Designing a nanobody against TusB

The target is TusB, a subunit of a sulfurtransferase complex from Buchnera aphidicola. Its binding site spans strands, neighboring loops and one side of a helix, mixing hydrophobic side chains with polar and acidic ones. The binder is a nanobody, numbered sequentially along its chain. All structures and effects on binding are computed estimates, and none has been tested by experiment.

Target sequence: MLHTLMQSPFKTDMTSLLHFLKPADDFLALQDGVLVSFKKNFFLKLLLTSNANLYVLDADLKARGLINKASDSFLKITYKDFISLTKINKIQMNW

Starting nanobody: QVQLVESGGGSVQAGGSLRLSCAASGQTISNYAMGWFRQAPGKEREGVAALTARGAISYYADSVKGRFTVSLDNAKNTVYLQMNSLKPEDTALYYCAAGGGNKGLIKKPSEVDYWGQGTQVTVSA

Here is the predicted structure of the unmutated complex.
Amino acid sequence: MLHTLMQSPFKTDMTSLLHFLKPADDFLALQDGVLVSFKKNFFLKLLLTSNANLYVLDADLKARGLINKASDSFLKITYKDFISLTKINKIQMNW
Amino acid sequence: QVQLVESGGGSVQAGGSLRLSCAASGQTISNYAMGWFRQAPGKEREGVAALTARGAISYYADSVKGRFTVSLDNAKNTVYLQMNSLKPEDTALYYCAAGGGNKGLIKKPSEVDYWGQGTQVTVSA
Repeated sequence: MLHTLMQSPFKTDMTSLLHFLKPADDFLALQDGVLVSFKKNFFLKLLLTSNANLYVLDADLKARGLINKASDSFLKITYKDFISLTKINKIQMNW
Repeated sequence: QVQLVESGGGSVQAGGSLRLSCAASGQTISNYAMGWFRQAPGKEREGVAALTARGAISYYADSVKGRFTVSLDNAKNTVYLQMNSLKPEDTALYYCAAGGGNKGLIKKPSEVDYWGQGTQVTVSA
């Protein structure tokens, strides 16, 4: 399953997201959701323990000047990579 | 424990093609970041190609980009390296490698949890 976070984790029901997030699921942060990828972010520890694959859209980090703040635990990906993630996941949940 | 067994190595003339296979046992490899590394005599082991878990995203070293293709066959629990337009500088011992799911892409030997024993590729001029 692909989970996308497009808005700030502080405006999102992260408790529900973390309950639905299963091991080997794909989690992609994009738009304002990229804030969840910060090295000192409150939710980062919980995301790391989920054993989901963690991705962040590189373009959205760059647009916000946040490249250097993202944790190395998130793989920075392109839009082409995002399309590939949608192709291998039958179900997508937007948060 | 994941066990990785490479095959498909051999000798080929420059411009030729080979396909390497890496059969895995013990665990489902789609849960792992997978990659191919190579080591030429007197050189350090270097990353050649890699896949994220479930094969959604691939990476290639600049020296092989456009010539090599990495792929995953979930039904056979096997990762492949298709090598086209081979050059003498591609001569090396090729290793299959696996890293845990949170590893993203395995580009460096330090990121690898499991190694295969290697298969020799020799490209003559």

At the start, the nanobody's CDR2 loop supplies most of the contact. Its Arg54 forms a salt bridge with the target's Asp26, hydrogen bonds to Asn89 and rests against Ile88. The binder's Ala56 also meets Ile88, and its Ile57 lies against the target's Tyr55, Ile77 and Asp81. From CDR3, Leu105 reaches the target's Leu75. This sequence is the current lead until another design replaces it.

The first design swaps isoleucine 57 to glutamate and leucine 105 to tyrosine, and it is predicted to bind more weakly. No reliable binding arrangement emerges, so the explanation must come from the old contacts. Glutamate would bring a negative charge beside the target's Asp81, while tyrosine adds bulk at its Leu75. Either could be responsible.

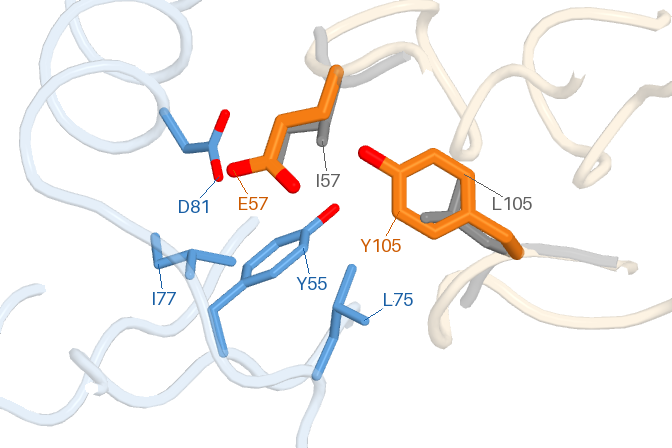
Isoleucine 57 to glutamate and leucine 105 to tyrosine, overlaid on the earlier pose near target Tyr55, Leu75 and Asp81, with old side chains gray, new ones orange and target residues blue. Here and below, any dashes link polar atoms that lie close in one sampled model; the text counts only contacts that most of the models share.

Swapping threonine 52 to serine and isoleucine 57 to leucine has a negative predicted effect. The binder's position becomes uncertain. Serine drops a methyl group from a CDR2 residue that grazes the target's Tyr55 and Leu75. Leucine is as hydrophobic as isoleucine but branches farther out, so shape may matter here.

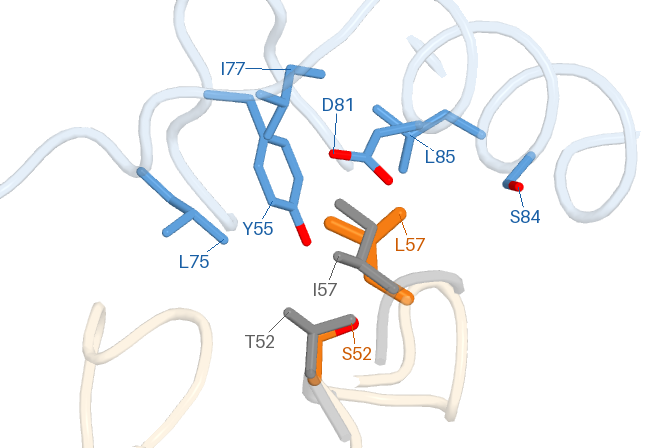
Threonine 52 to serine and isoleucine 57 to leucine, near target Tyr55, Leu75, Ile77 and Asp81.

With arginine 54 to tyrosine and asparagine 102 to histidine, predicted affinity decreases. The model cannot settle on a complex. Tyrosine has no positive charge to offer the target's Asp26, a plausible cost, although the swap in CDR3 also alters a light contact with the target's Leu48, Asn51 and Ala52.

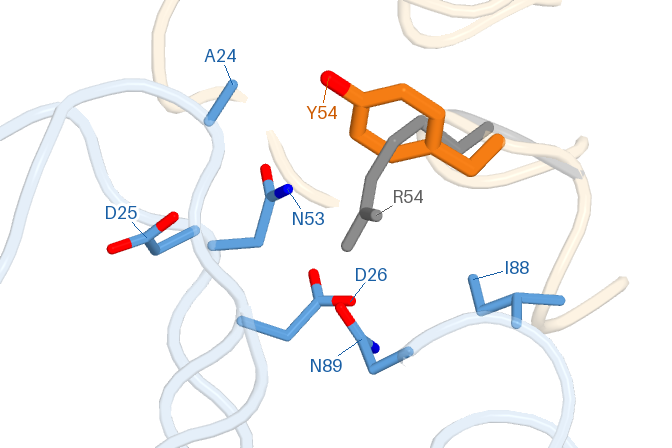
Arginine 54 to tyrosine, near target Asp26, Ile88 and Asn89.

The next design, glycine 101 to alanine with leucine 105 to arginine, is inferior by the score. Its placement is unreliable. Alanine stiffens CDR3 where it brushes the target's Asn53, and arginine puts a charge where leucine met the target's hydrophobic Leu75.

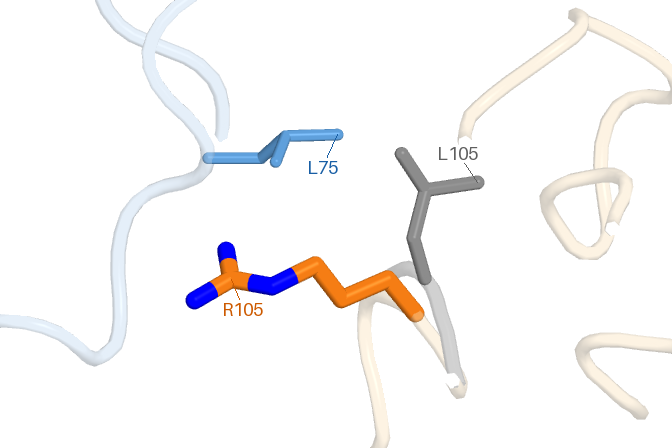
Leucine 105 to arginine, overlaid on the earlier pose beside target Leu75.

When asparagine 31 goes to aspartate and arginine 54 to serine, the modelled interface deteriorates. Its contacts can no longer be read with confidence. Serine is short and neutral, so it cannot keep the salt bridge to the target's Asp26. Aspartate adds negative charge to CDR1 near the target's Ala24, in a loop that already carries the acidic Asp25.

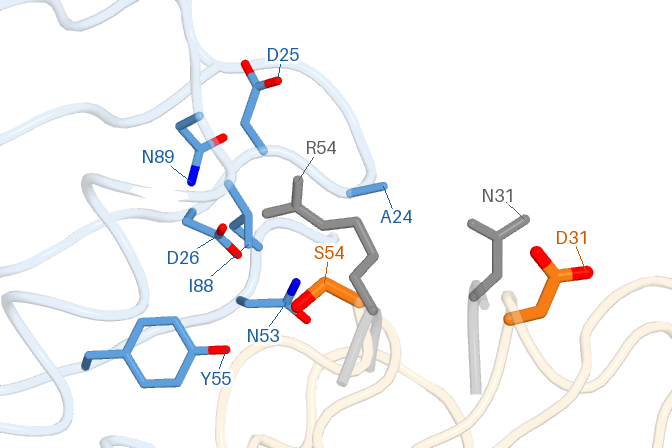
Asparagine 31 to aspartate and arginine 54 to serine, near target Ala24, Asp25 and Asp26.

Alanine 53 to leucine, paired with alanine 56 to phenylalanine, is predicted to weaken binding. The original methyl groups sit near the target's Asn53 and against its Ile88, respectively. Larger side chains may crowd CDR2 off this surface, though the model gives no firm geometry to confirm it.

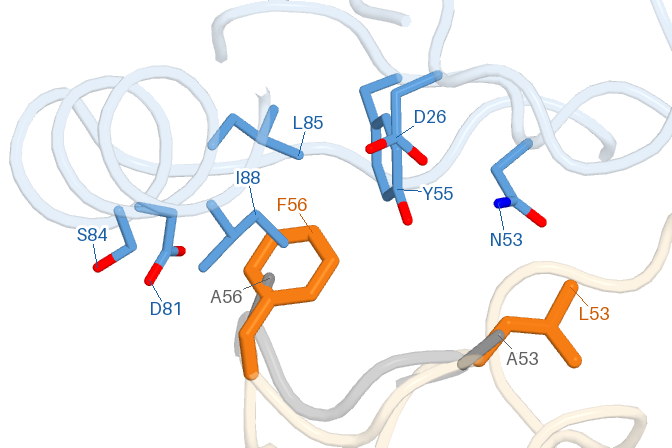
Alanine 53 to leucine and alanine 56 to phenylalanine, near target Asn53, Leu85 and Ile88.

For threonine 52 to tryptophan with asparagine 102 to threonine, the predicted effect is negative. Both original residues touch the target only lightly, and the variant has no well-defined fit. Tryptophan may be too large beside the target's Tyr55 and Leu75, but the contacts do not establish a cause.

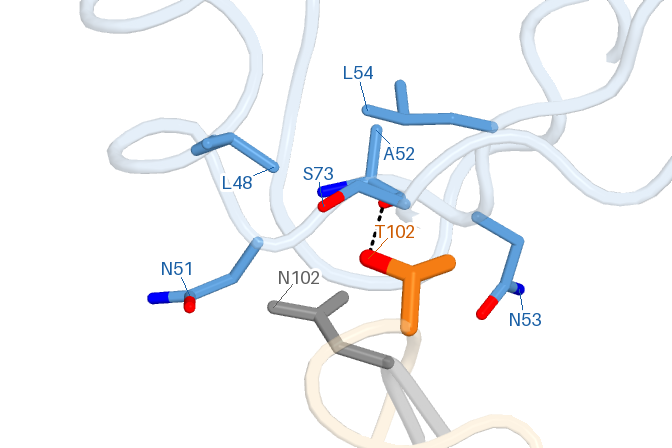
Asparagine 102 to threonine, near target Leu48, Asn51 and Ala52.

Serine 58 to threonine and glutamate 111 to aspartate leave predicted affinity about the same. Both swaps are conservative, and neither position contacts the target consistently before or after. The binder's Ala56 picks up the target's Ser84, without an evident benefit. The swaps are not kept.

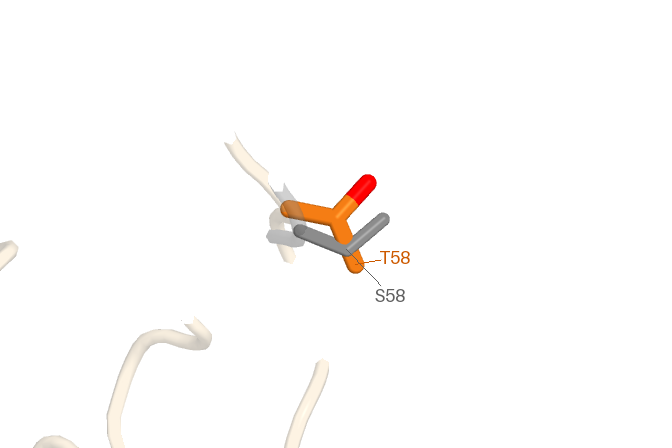
Serine 58 to threonine, with no target residue close enough to be drawn.

A design with threonine 52 to proline and asparagine 102 to histidine is predicted to bind more weakly. It finds no dependable orientation. Proline removes a hydroxyl near the target's Tyr55 and constrains the backbone, while histidine places a ring near the target's Leu48 and Asn51. Their effects cannot be separated.

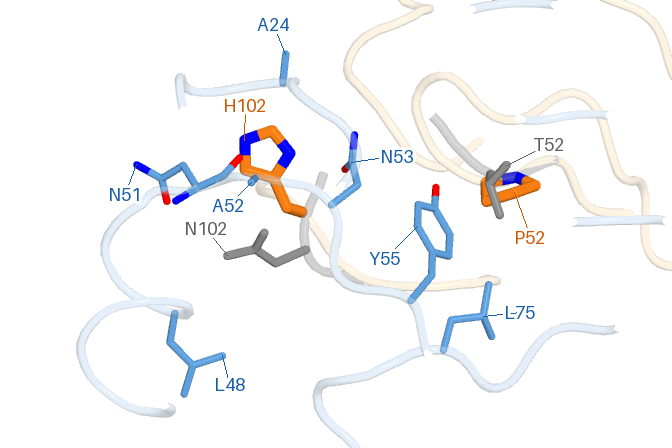
Threonine 52 to proline and asparagine 102 to histidine, overlaid on the earlier pose near target Leu48, Asn51 and Tyr55.

Predicted affinity decreases with alanine 53 to aspartate and isoleucine 57 to leucine. The complex is again poorly defined. Aspartate may be costly to bury beside the target's Asn53, and leucine reshapes the contact with its Tyr55, Ile77 and Asp81. The starting sequence remains the current lead.

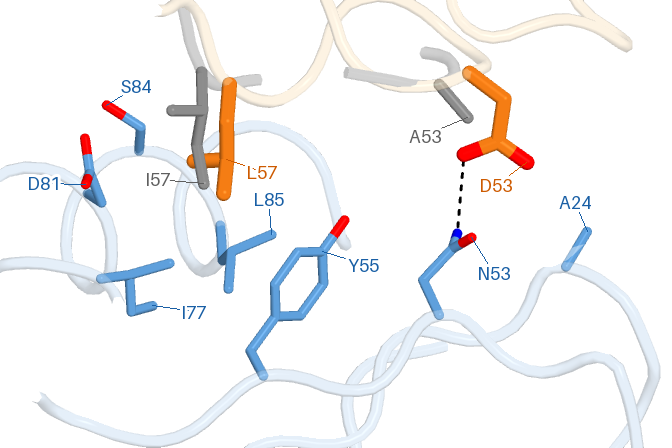
Alanine 53 to aspartate and isoleucine 57 to leucine, near target Asn53, Tyr55 and Ile77.

Isoleucine 57 to glycine, together with glycine 101 to glutamate, makes the modelled interface deteriorate. No trustworthy docking remains. Glycine removes the whole side chain that covered the target's Tyr55 and Ile77, and glutamate introduces a charge near the target's Asn53.

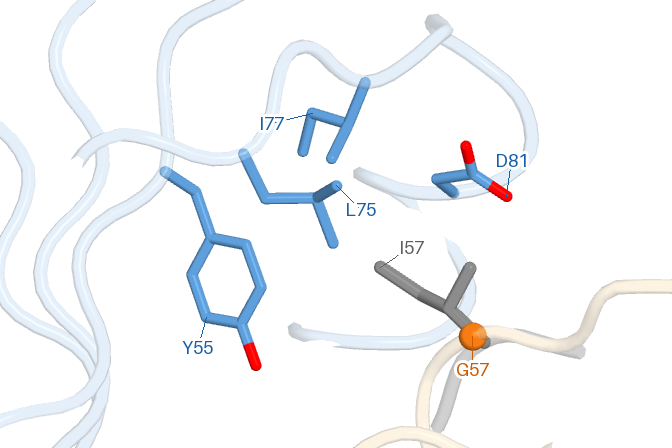
Isoleucine 57 to glycine, overlaid on the earlier pose near target Tyr55, Ile77 and Asp81.

With alanine 53 to proline and glycine 101 to phenylalanine, the nanobody is predicted to bind more tightly. Both original residues only skim the target's Asn53. Proline now sits firmly against it, and phenylalanine reaches the target's Asn51. The binder's Ala56 also gains the target's Ser84 and Leu85. A compact ring may steady CDR2 while the aromatic ring covers surface that glycine left open, though neither swap is tested alone. This design becomes the current lead.

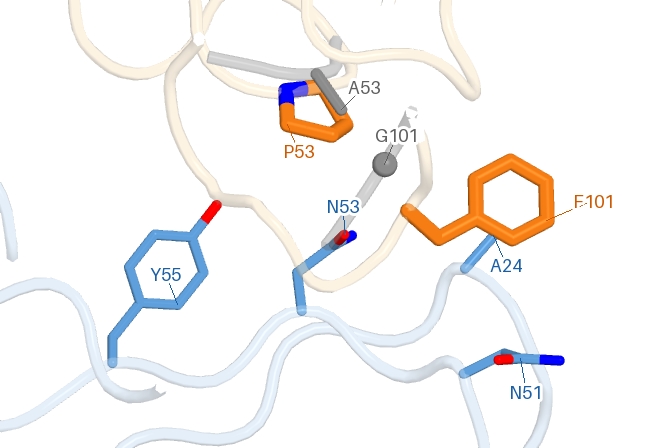
Alanine 53 to proline and glycine 101 to phenylalanine, near target Asn51, Asn53 and Tyr55.

On this background, tyrosine 59 to aspartate and leucine 105 to valine prove inferior by the score. The binding mode becomes unclear. Valine may be too short to reach the target's Leu75. The binder's Tyr59, in CDR2, has no consistent target contact at this stage, so the contacts say little about replacing it.

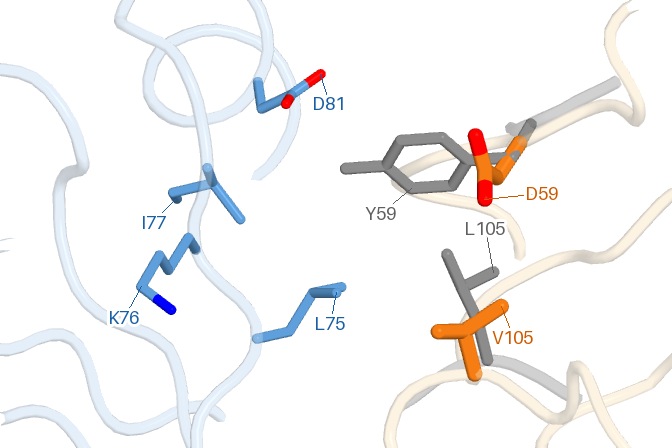
Tyrosine 59 to aspartate and leucine 105 to valine, near target Leu75, Lys76 and Ile77.

Swapping serine 30 to aspartate and asparagine 31 to arginine, both in CDR1, has a positive predicted effect. Arginine lies against the target's Ala24, which asparagine only brushed. Its length probably helps, and its charge may suit the acidic loop. Aspartate, like serine, makes no lasting contact, but an indirect contribution is possible. Both swaps join the current lead.

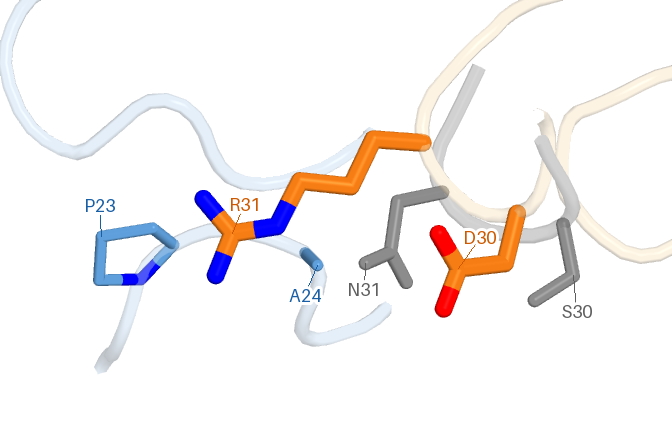
Serine 30 to aspartate and asparagine 31 to arginine, near target Pro23 and Ala24.

Arginine 54 to tyrosine with phenylalanine 101 to tyrosine is predicted to bind far more weakly. In the current lead, Arg54 pairs with the target's Asp26, hydrogen bonds to the backbone of Ala24 and touches Ile88. The variant gives up that charge, adds a hydroxyl to the ring lying on the target's Asn51, and cannot be placed reliably. The lost salt bridge is a likely contributor.

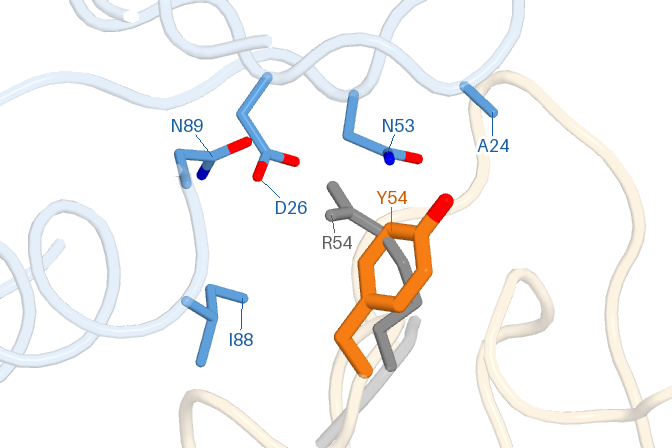
Arginine 54 to tyrosine, near target Ala24, Asp26 and Ile88.

After isoleucine 57 to valine and asparagine 102 to aspartate, predicted affinity decreases sharply. No clear complex forms in the model. Valine shortens a side chain that now spans the target's Tyr55, Ile77, Asp81 and Leu85. The binder's Asn102 hydrogen bonds to the backbone of the target's Leu48, and if it acts as the donor, aspartate cannot take its place.

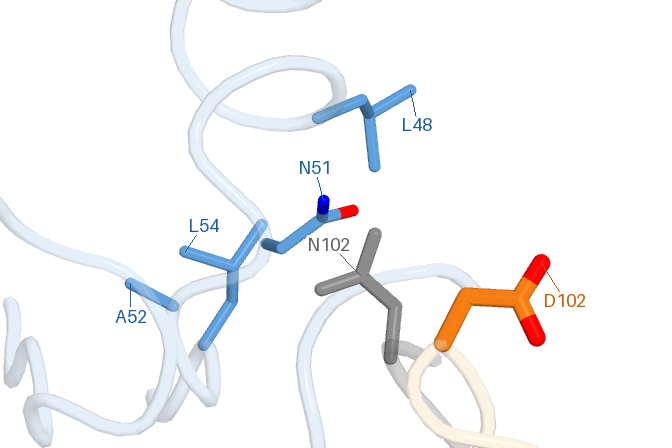
Asparagine 102 to aspartate, overlaid on the earlier pose near target Leu48, Asn51 and Ala52.

With arginine 54 to lysine and glycine 100 to leucine, the modelled interface improves greatly. Lysine keeps the salt bridge to the target's Asp26 and the hydrogen bond to the Ala24 backbone, but leaves Ile88. Position 100, in CDR3, has no stable target contact before or after, so leucine may act through loop shape.

Elsewhere, the binder's Asp30 settles against the target's Ala24 and uses its backbone to hydrogen bond with Asn53, while the binder's Arg31 gains a hydrogen bond to the target's Asn51. The binder's Ala56 releases the target's Ser84 and Leu85, and its Ile57 leaves the target's Ile77. The nanobody appears to trade some packing for polar contacts through CDR1, a shift that cannot be credited to either swap alone. This is now the current lead.

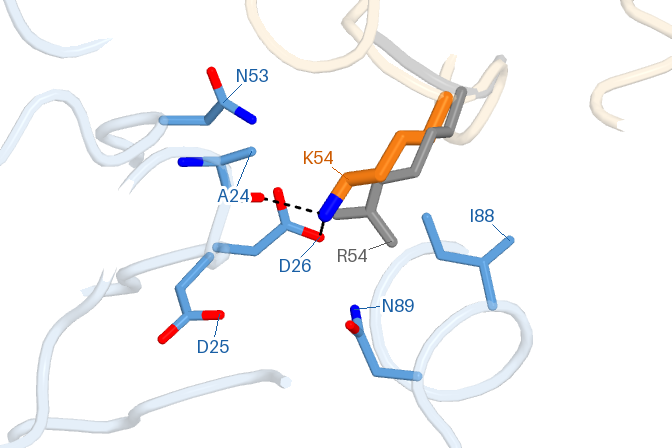
Arginine 54 to lysine, near target Ala24, Asp26, Asn53 and Ile88.

For proline 53 to leucine and tyrosine 59 to phenylalanine, the predicted effect is strongly negative. The fit becomes indeterminate. Leucine replaces the compact, rigid ring against the target's Asn53. The binder's Tyr59 now rests on the target's Leu75, and phenylalanine keeps its ring, so the contacts do not show why losing the hydroxyl would matter.

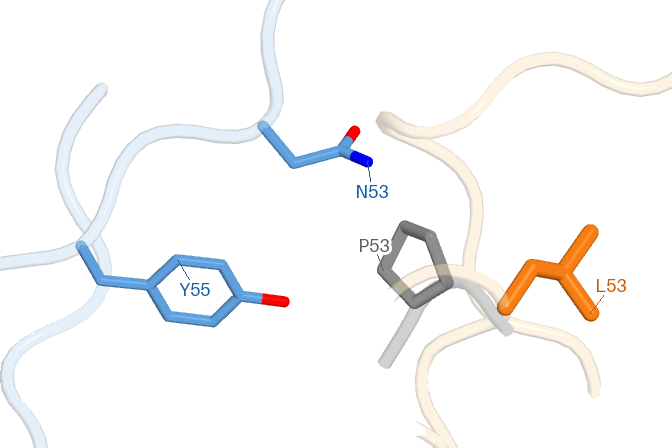
Proline 53 to leucine, overlaid on the earlier pose near target Asn53 and Tyr55.

Isoleucine 57 to asparagine, combined with tyrosine 59 to phenylalanine, is far inferior by the score. The model offers no convincing arrangement. Asparagine puts a polar amide where isoleucine lay against the target's Tyr55 and Asp81. Since the phenylalanine swap also appears in the preceding design, it may share the blame.

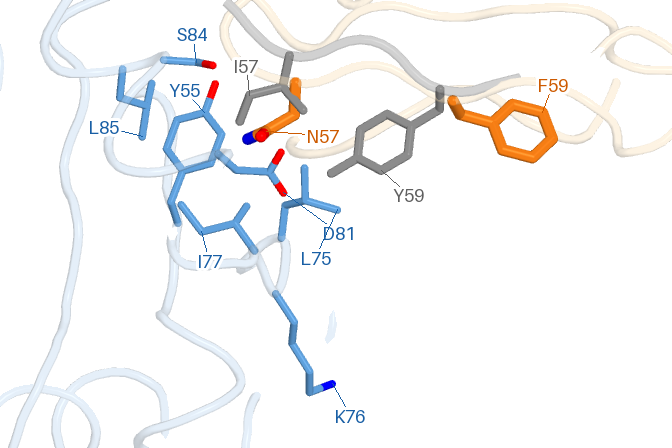
Isoleucine 57 to asparagine and tyrosine 59 to phenylalanine, overlaid on the earlier pose near target Tyr55, Leu75 and Asp81.

The best design overall carries Asp30, Arg31, Pro53, Lys54, Leu100 and Phe101. It is predicted to bind far more tightly than the starting nanobody, and its interface is modelled with confidence.

Final nanobody: QVQLVESGGGSVQAGGSLRLSCAASGQTIDRYAMGWFRQAPGKEREGVAALTPKGAISYYADSVKGRFTVSLDNAKNTVYLQMNSLKPEDTALYYCAAGLFNKGLIKKPSEVDYWGQGTQVTVSA

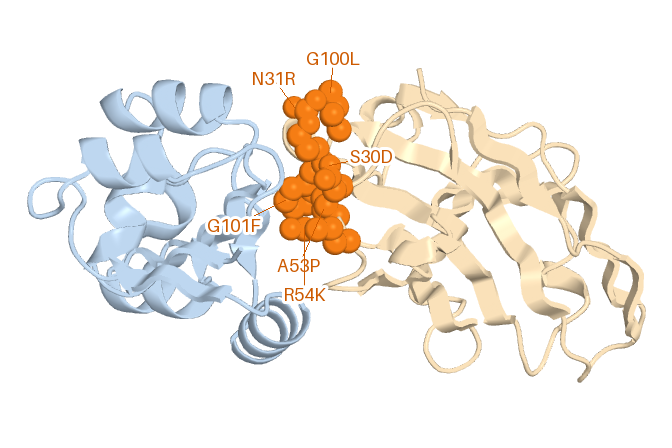
The final complex, with the target pale blue, the binder pale orange and the side chains that differ from the start as orange spheres.

The predictions favor a positive side chain at binder position 54, facing the target's Asp26, with lysine in the best design. They also favor a long polar residue, Arg31, reaching the target's Ala24 and Asn51, beside Asp30, which touches Ala24 and bonds to Asn53 through its backbone.

Along the strands, the preferred binder has compact Pro53 against the target's Asn53, Thr52 hydrogen bonding to its Tyr55, and aromatic Phe101 covering its Asn53, Tyr55 and Leu75. The binder's Tyr59 also meets Leu75. Toward the helix, the models favor hydrophobic, branched Ile57 against the target's Tyr55 and Asp81, and small Ala56 against its Ile88.

Because every swap comes in a pair, the cautions are inferences. The predictions argue against removing the charge at binder position 54, placing leucine or aspartate at 53, adding bulk at 56, or replacing Ile57, even with leucine or valine. They also favor leaving Thr52, Tyr59, Asn102 and Leu105 as they are, since every design that changes one of them is predicted to bind more weakly.